Nanobody design against a Rhodococcus sigma factor

The target is a probable Rhodococcus sigma factor containing region 2, possibly just one domain of the protein.

Target sequence: MNDDEVLAHRFEENRTHLSAVAYRMLGSISEAEDAVQEGWLRLSRAETSDVENLPGWLTTVVARVSCSTR

Starting nanobody, numbered sequentially along its chain: QVKLEESGGGLVQAGRSLRLSCAASEHSVSSKALGWFRQAPGKERESVAVITSLGRLTSYADSVKGRFTISRDNAKKTLYLQMNSLKPEDTAVYYCAAFDGYNPSLGSWGQGTQVTVSS

Predicted structure:
């Protein structure tokens, strides 16, 4: 599995949780999906090799994106 | 799996503009992030631009920032790439992609449209 496939797999493991976080803050399925996609794009641009808690990092990013919309 | 069909490619002089379109077969594309990729002869395919499902975030390769604009019209199931100030190094086959999950190698791809920029 190459680096991109590993990163995508780790993201997919968190997808349901991240969608739930975004939905709770935004109240809209379409807005929640957009926010999760934004989180993925930010992850794909970041240096994640030194992130010890990727699920927590992703949750924080998605929550901040979702919060800044209100 | 979503079927994607690119159009709008062609031969154009440097400094001119082209607009690419990508038509999707199914409305499910509206919930997916979309992107444009390109592959020049002898090079690996590279990301050009990506846009989220509602268009709140766009991301561009450094080589095209300020010249290319990605947009989408979810009602028409269509993705666009406006290419201004074209350069010979933009010559490539341009591919439309819909991300299935977040792994680009597992997404749906179009057949590609040739863009050739002459000096």

All structures and binding effects here are computed by a model, not measured.

1. Does Y102F change binding? In the starting design, our first reference, CDR3 residue Tyr102 touches the target's Phe11, Glu12, Arg15, Gln37 and Trp40. Result: The modelled interaction is essentially unchanged, and the reference stays. Phenylalanine keeps those contacts, so the hydroxyl seems dispensable.

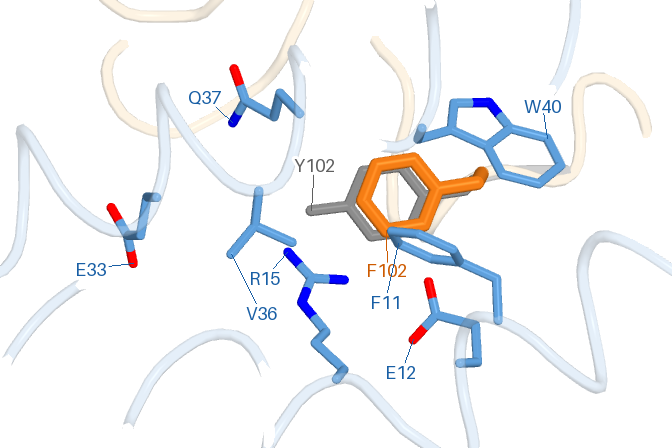
Y102F near target Phe11, Arg15 and Trp40, with the old side chain gray, the new one orange and target residues blue. Each close-up shows one of several predicted models, with close polar atoms joined by dashes; the text counts only contacts that most of the models share.

2. What does S59E do? Ser59, in CDR2, hydrogen-bonds to target Arg45. Result: Predicted binding holds level, so serine stays. Glutamate forms a salt bridge with Arg45, but binder Tyr102 loses its backbone hydrogen bond to target Glu12, possibly offsetting any gain.

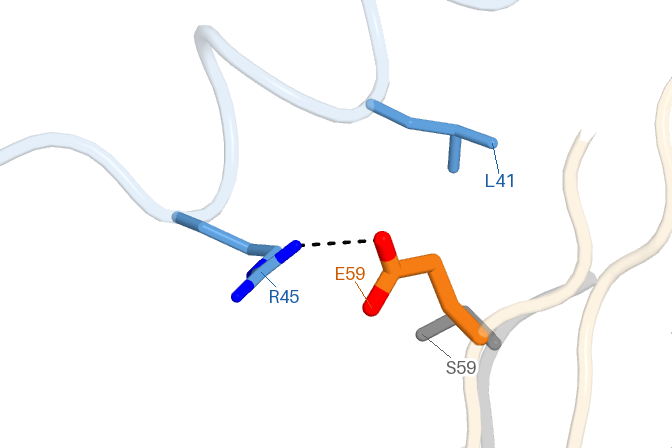
S59E with target Leu41 and Arg45.

3. How does L57F fare? Leu57, in CDR2, rests against target Glu38 and Leu41. Result: The edit is predicted to boost binding greatly, giving a new reference. The ring keeps Glu38 and trades Leu41 for Asp34, Val65 and Thr69, probably covering surface that leucine could not reach.

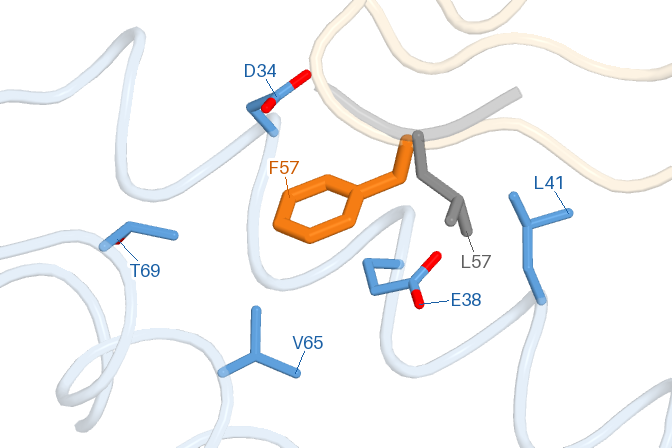
L57F with target Asp34, Glu38, Leu41, Val65 and Thr69.

4. What follows from G101K? Gly101, in CDR3, only grazes target Glu12. Result: The edit is computed to be unfavorable and is dropped. Lysine merely brushes target Glu33 and Gln37. Binder Tyr102 loses Phe11 and Glu12 while Pro104 gains Ala8 and Trp40, suggesting a costly shift of the loop.

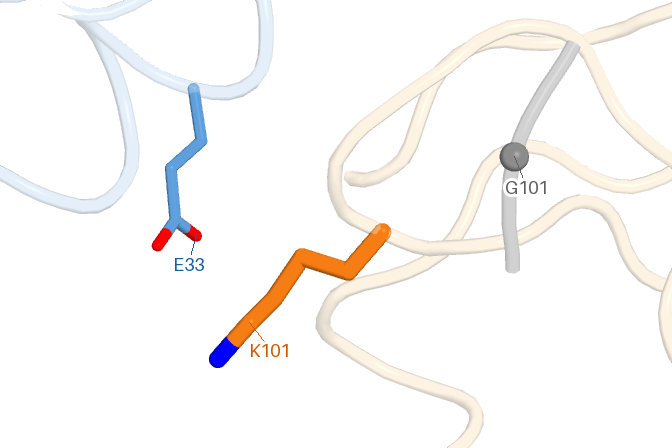
G101K with target Glu33, the old binder laid onto the new pose.

5. What happens with T52N? Thr52, in CDR2, hydrogen-bonds to target Asp34 and lies against Gln37 and Glu38. Result: This design is expected to be a much weaker binder and is set aside. It cannot be placed reliably on the target, so its contacts are unknown. Threonine's compact shape and hydroxyl may both matter.

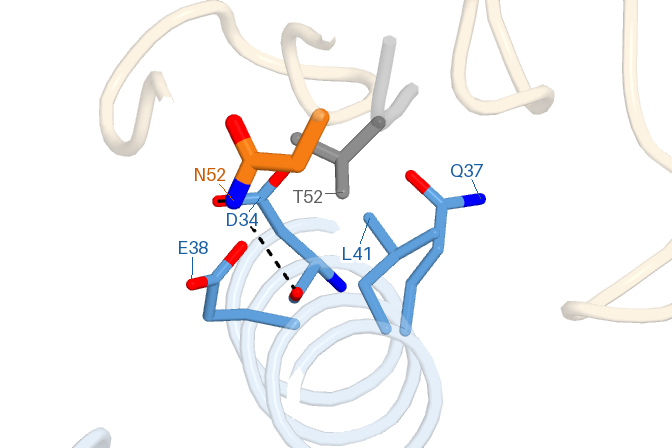
T52N with target Asp34, Gln37 and Glu38.

6. Does S53T make a difference? The backbone of CDR2 residue Ser53 hydrogen-bonds to target Asp34 and Gln37, and its hydroxyl also bonds to Gln37. Result: The modelled interaction gets weaker, so serine stays. Threonine preserves these bonds, but binder Ser31 loses its backbone bond to Gln37, perhaps because the added methyl crowds the site.

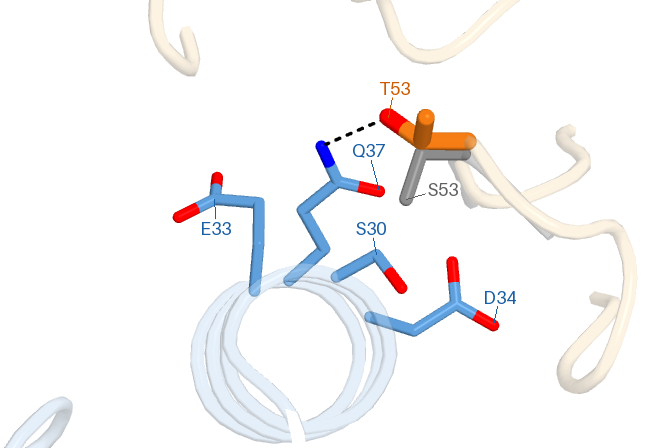
S53T with target Glu33, Asp34 and Gln37.

7. What is the effect of R56Q? Arg56, in CDR2, forms a salt bridge with target Asp34, hydrogen-bonds to the Glu31 backbone and touches Thr69. Result: The edit is predicted to diminish binding and is not kept. Glutamine hydrogen-bonds to both acidic residues but loses the salt bridge and Thr69, so charge and reach probably count.

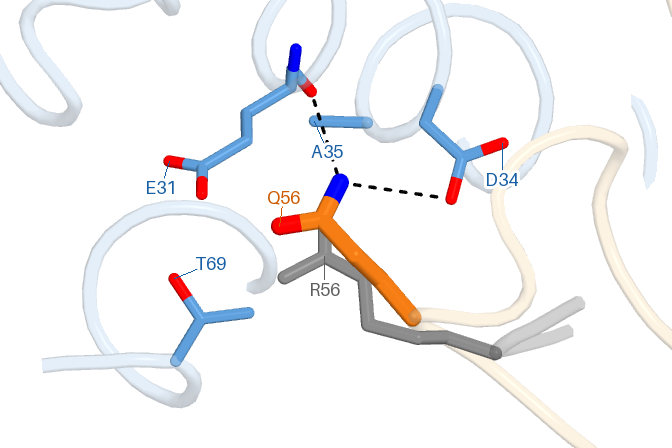
R56Q with target Glu31, Asp34 and Thr69.

8. How do A33L/F99N/G101K act together? Ala33, in CDR1, touches target Gln37; in CDR3, Phe99 meets target Trp40 and Gly101 skims Glu12. Result: The combination is computed to be favorable and becomes the reference. Leu33 adds target Leu41, while Asn99 and Lys101 make no lasting contact. The added hydrophobic packing may help, but no edit can be credited separately. G101K alone was unfavorable, so its effect may be outweighed or depend on its neighbors.

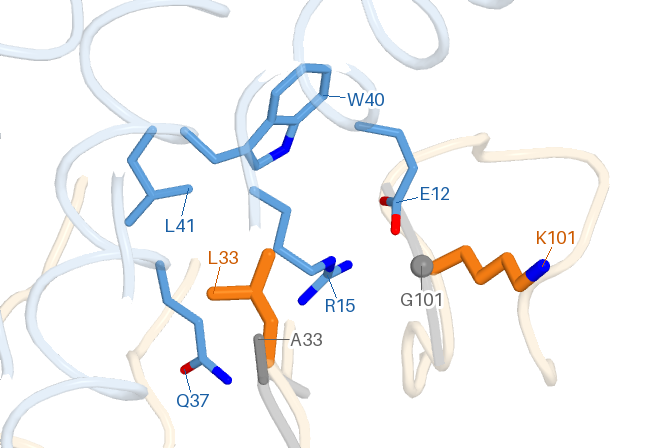
A33L and G101K with target Glu12, Gln37, Trp40 and Leu41.

9. What comes of V50I/L54T/G55N? In CDR2, Val50 touches target Leu41, and Gly55 grazes Asp34. Leu54 lies across target Ser30, Glu31 and Asp34, with a backbone bond to the last. Result: The modelled interaction gets far weaker, and the reference stands. Ile50 and Asn55 keep the old contacts. Thr54 adds a hydrogen bond to Asp34 but loses Glu31, and binder Arg56 loses its salt bridge. These losses may matter, though the edits are not separated.

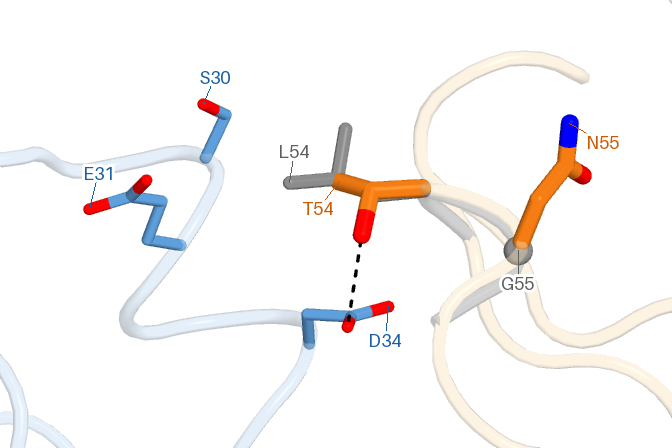
L54T and G55N with target Ser30, Glu31 and Asp34.

10. How does R56S compare? Arg56 spans target Glu31, Asp34 and Thr69, pairing its charge with Asp34. Result: A weaker binder is expected, so arginine stays. Serine retains only a hydrogen bond to Asp34. As with glutamine, a shorter, neutral side chain seems a poorer match for this acidic patch.

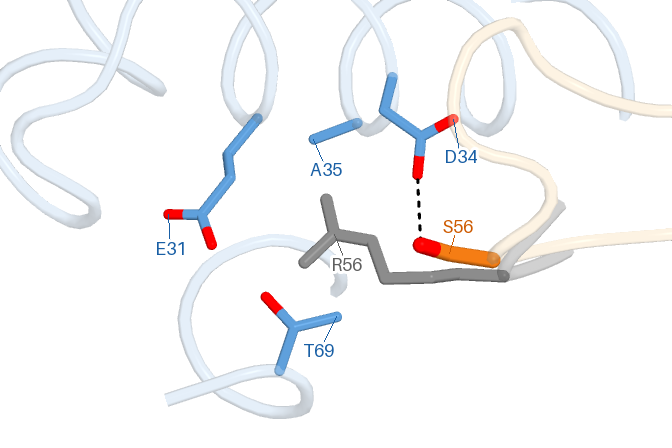
R56S with target Glu31, Asp34 and Thr69.

11. Does L106A matter? Leu106, in CDR3, has no persistent contact with the target. Result: The edit is computed to be neutral and is not adopted. Alanine makes no steady contact either, which likely explains the indifference.

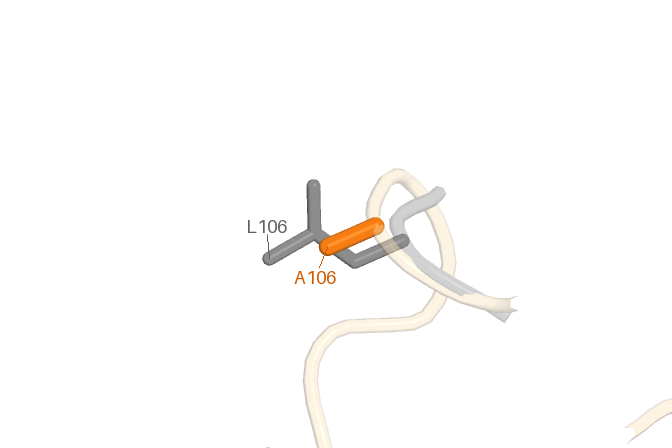
L106A, with no target residue near enough to draw.

12. What does L54S do? Leu54 covers target Ser30, Glu31 and Asp34. Result: The edit is predicted to diminish binding sharply and is discarded. Serine gains a hydrogen bond to Asp34 but leaves Ser30 and Glu31. Binder Arg56 also loses packing against Glu31, and Phe57 against Thr69. Leucine's bulk apparently supports the loop's fit, even on a polar surface.

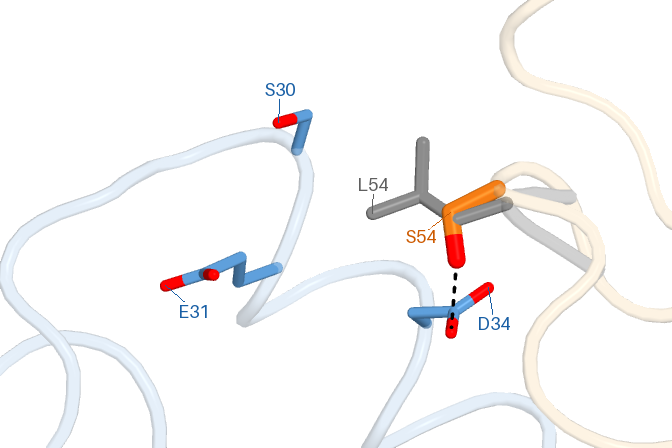
L54S with target Ser30, Glu31 and Asp34.

13. What about S53K/L54N/N103L? Ser53 bonds to target Asp34 and Gln37, Leu54 covers Ser30, Glu31 and Asp34, and CDR3 residue Asn103 skims target Glu5 and Ala8. Result: The set is computed to be strongly unfavorable and is dropped. Lys53 gains a salt bridge to target Glu33 but loses the side-chain bond to Gln37. Asn54 adds hydrogen bonds but loses Glu31, and Leu103 hardly reaches the target. Given L54S, losing leucine at 54 plausibly contributes.

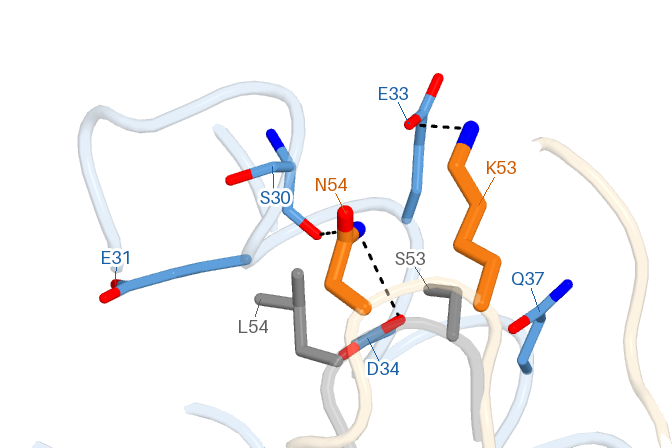
S53K and L54N with target Ser30, Glu31, Glu33, Asp34 and Gln37.

14. How does Y102R fare? Tyr102 now rests on target Phe11, Arg15, Gln37 and Trp40. Result: The modelled interaction gets stronger, and this design becomes the reference. Arginine only brushes target Glu12, but binder Pro104 gains Ala8, Phe11 and Glu12. The benefit may come from CDR3 resettling, since the arginine's own contacts do not explain it.

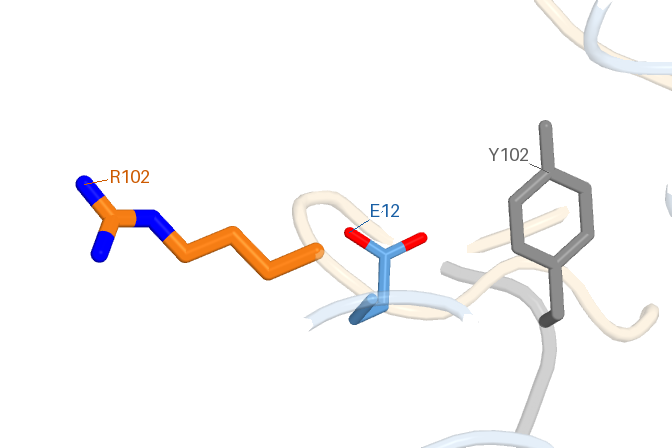
Y102R with target Glu12, the old binder laid onto the new pose.

15. What follows from V50K/S53R/S105T? Val50 meets target Leu41, Ser53 bonds to Asp34 and Gln37, and CDR3 residue Ser105 touches target Trp40. Result: This design is expected to be a weaker binder and is not kept. Lys50 and Thr105 retain their partners. Arg53 spreads over target Ser30, Glu33, Asp34 and Gln37 but loses the side-chain bond to Gln37. Crowding at 53 or a charge beside hydrophobic Leu41 could be responsible.

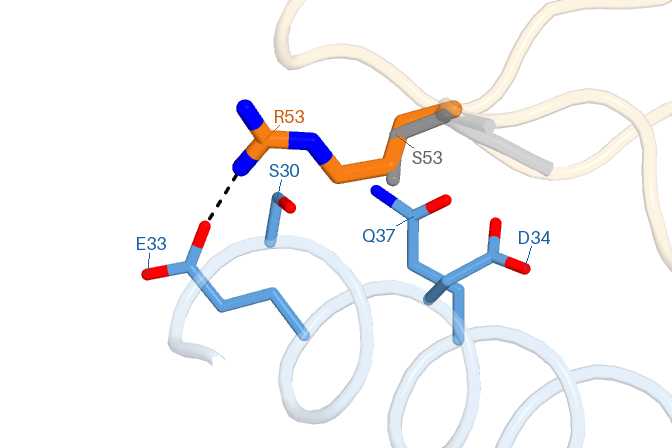
S53R with target Ser30, Glu33, Asp34 and Gln37.

16. Does S59T change anything? Ser59 hydrogen-bonds to target Arg45. Result: Predicted binding is about the same, and the reference remains. Threonine keeps the bond and adds packing against Arg45. Together with S59E, this suggests a tolerant position.

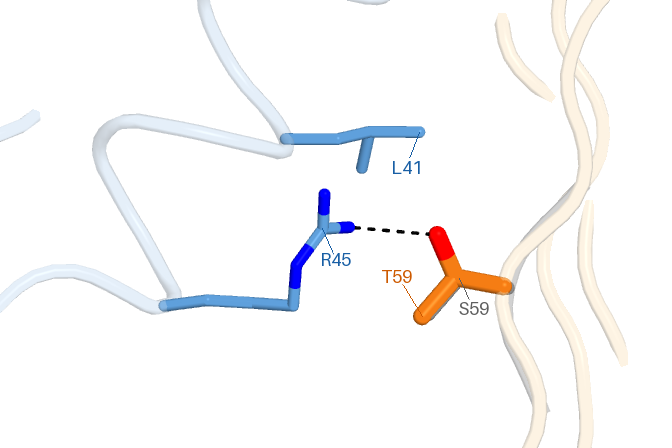
S59T with target Leu41 and Arg45.

The best design is that of step 14, carrying A33L/L57F/F99N/G101K/Y102R. It is expected to be a far stronger binder than the start, and its interface is modelled with confidence.

Final sequence: QVKLEESGGGLVQAGRSLRLSCAASEHSVSSKLLGWFRQAPGKERESVAVITSLGRFTSYADSVKGRFTISRDNAKKTLYLQMNSLKPEDTAVYYCAANDKRNPSLGSWGQGTQVTVSS

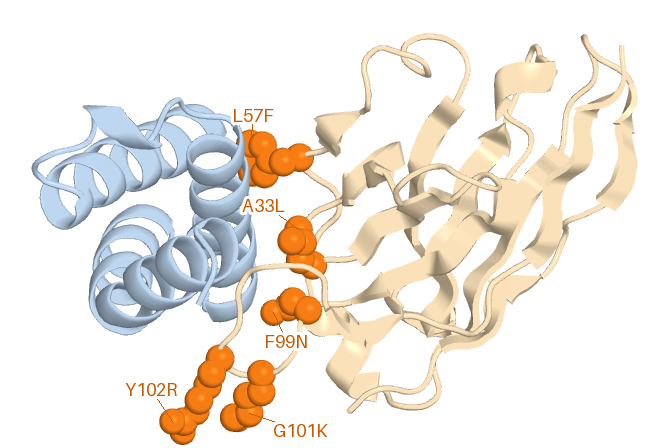
The final complex, with the target pale blue, the binder pale orange and side chains that differ from the start as orange spheres.

What does this target want? The predictions favor a close fit of CDR2 against the helical surface around target Asp34, Gln37 and Glu38. On the binder, that means compact, hydroxyl-bearing Thr52 and Ser53, bulky hydrophobic Leu54, long, positively charged Arg56, and aromatic Phe57 reaching target Val65 and Thr69. Binder Leu33 and Val50 cover target Leu41, although neither was tested alone. In CDR3, the favored arrangement has arginine at 102, with Pro104 against target Ala8, Phe11, Glu12 and Trp40. Binder positions 59 and 106 tolerate the edits tried.

The predictions argue against asparagine at 52, larger side chains at 53, polar replacements at 54 and shorter, neutral ones at 56. Above all, they discourage trading close packing for an extra hydrogen bond or salt bridge.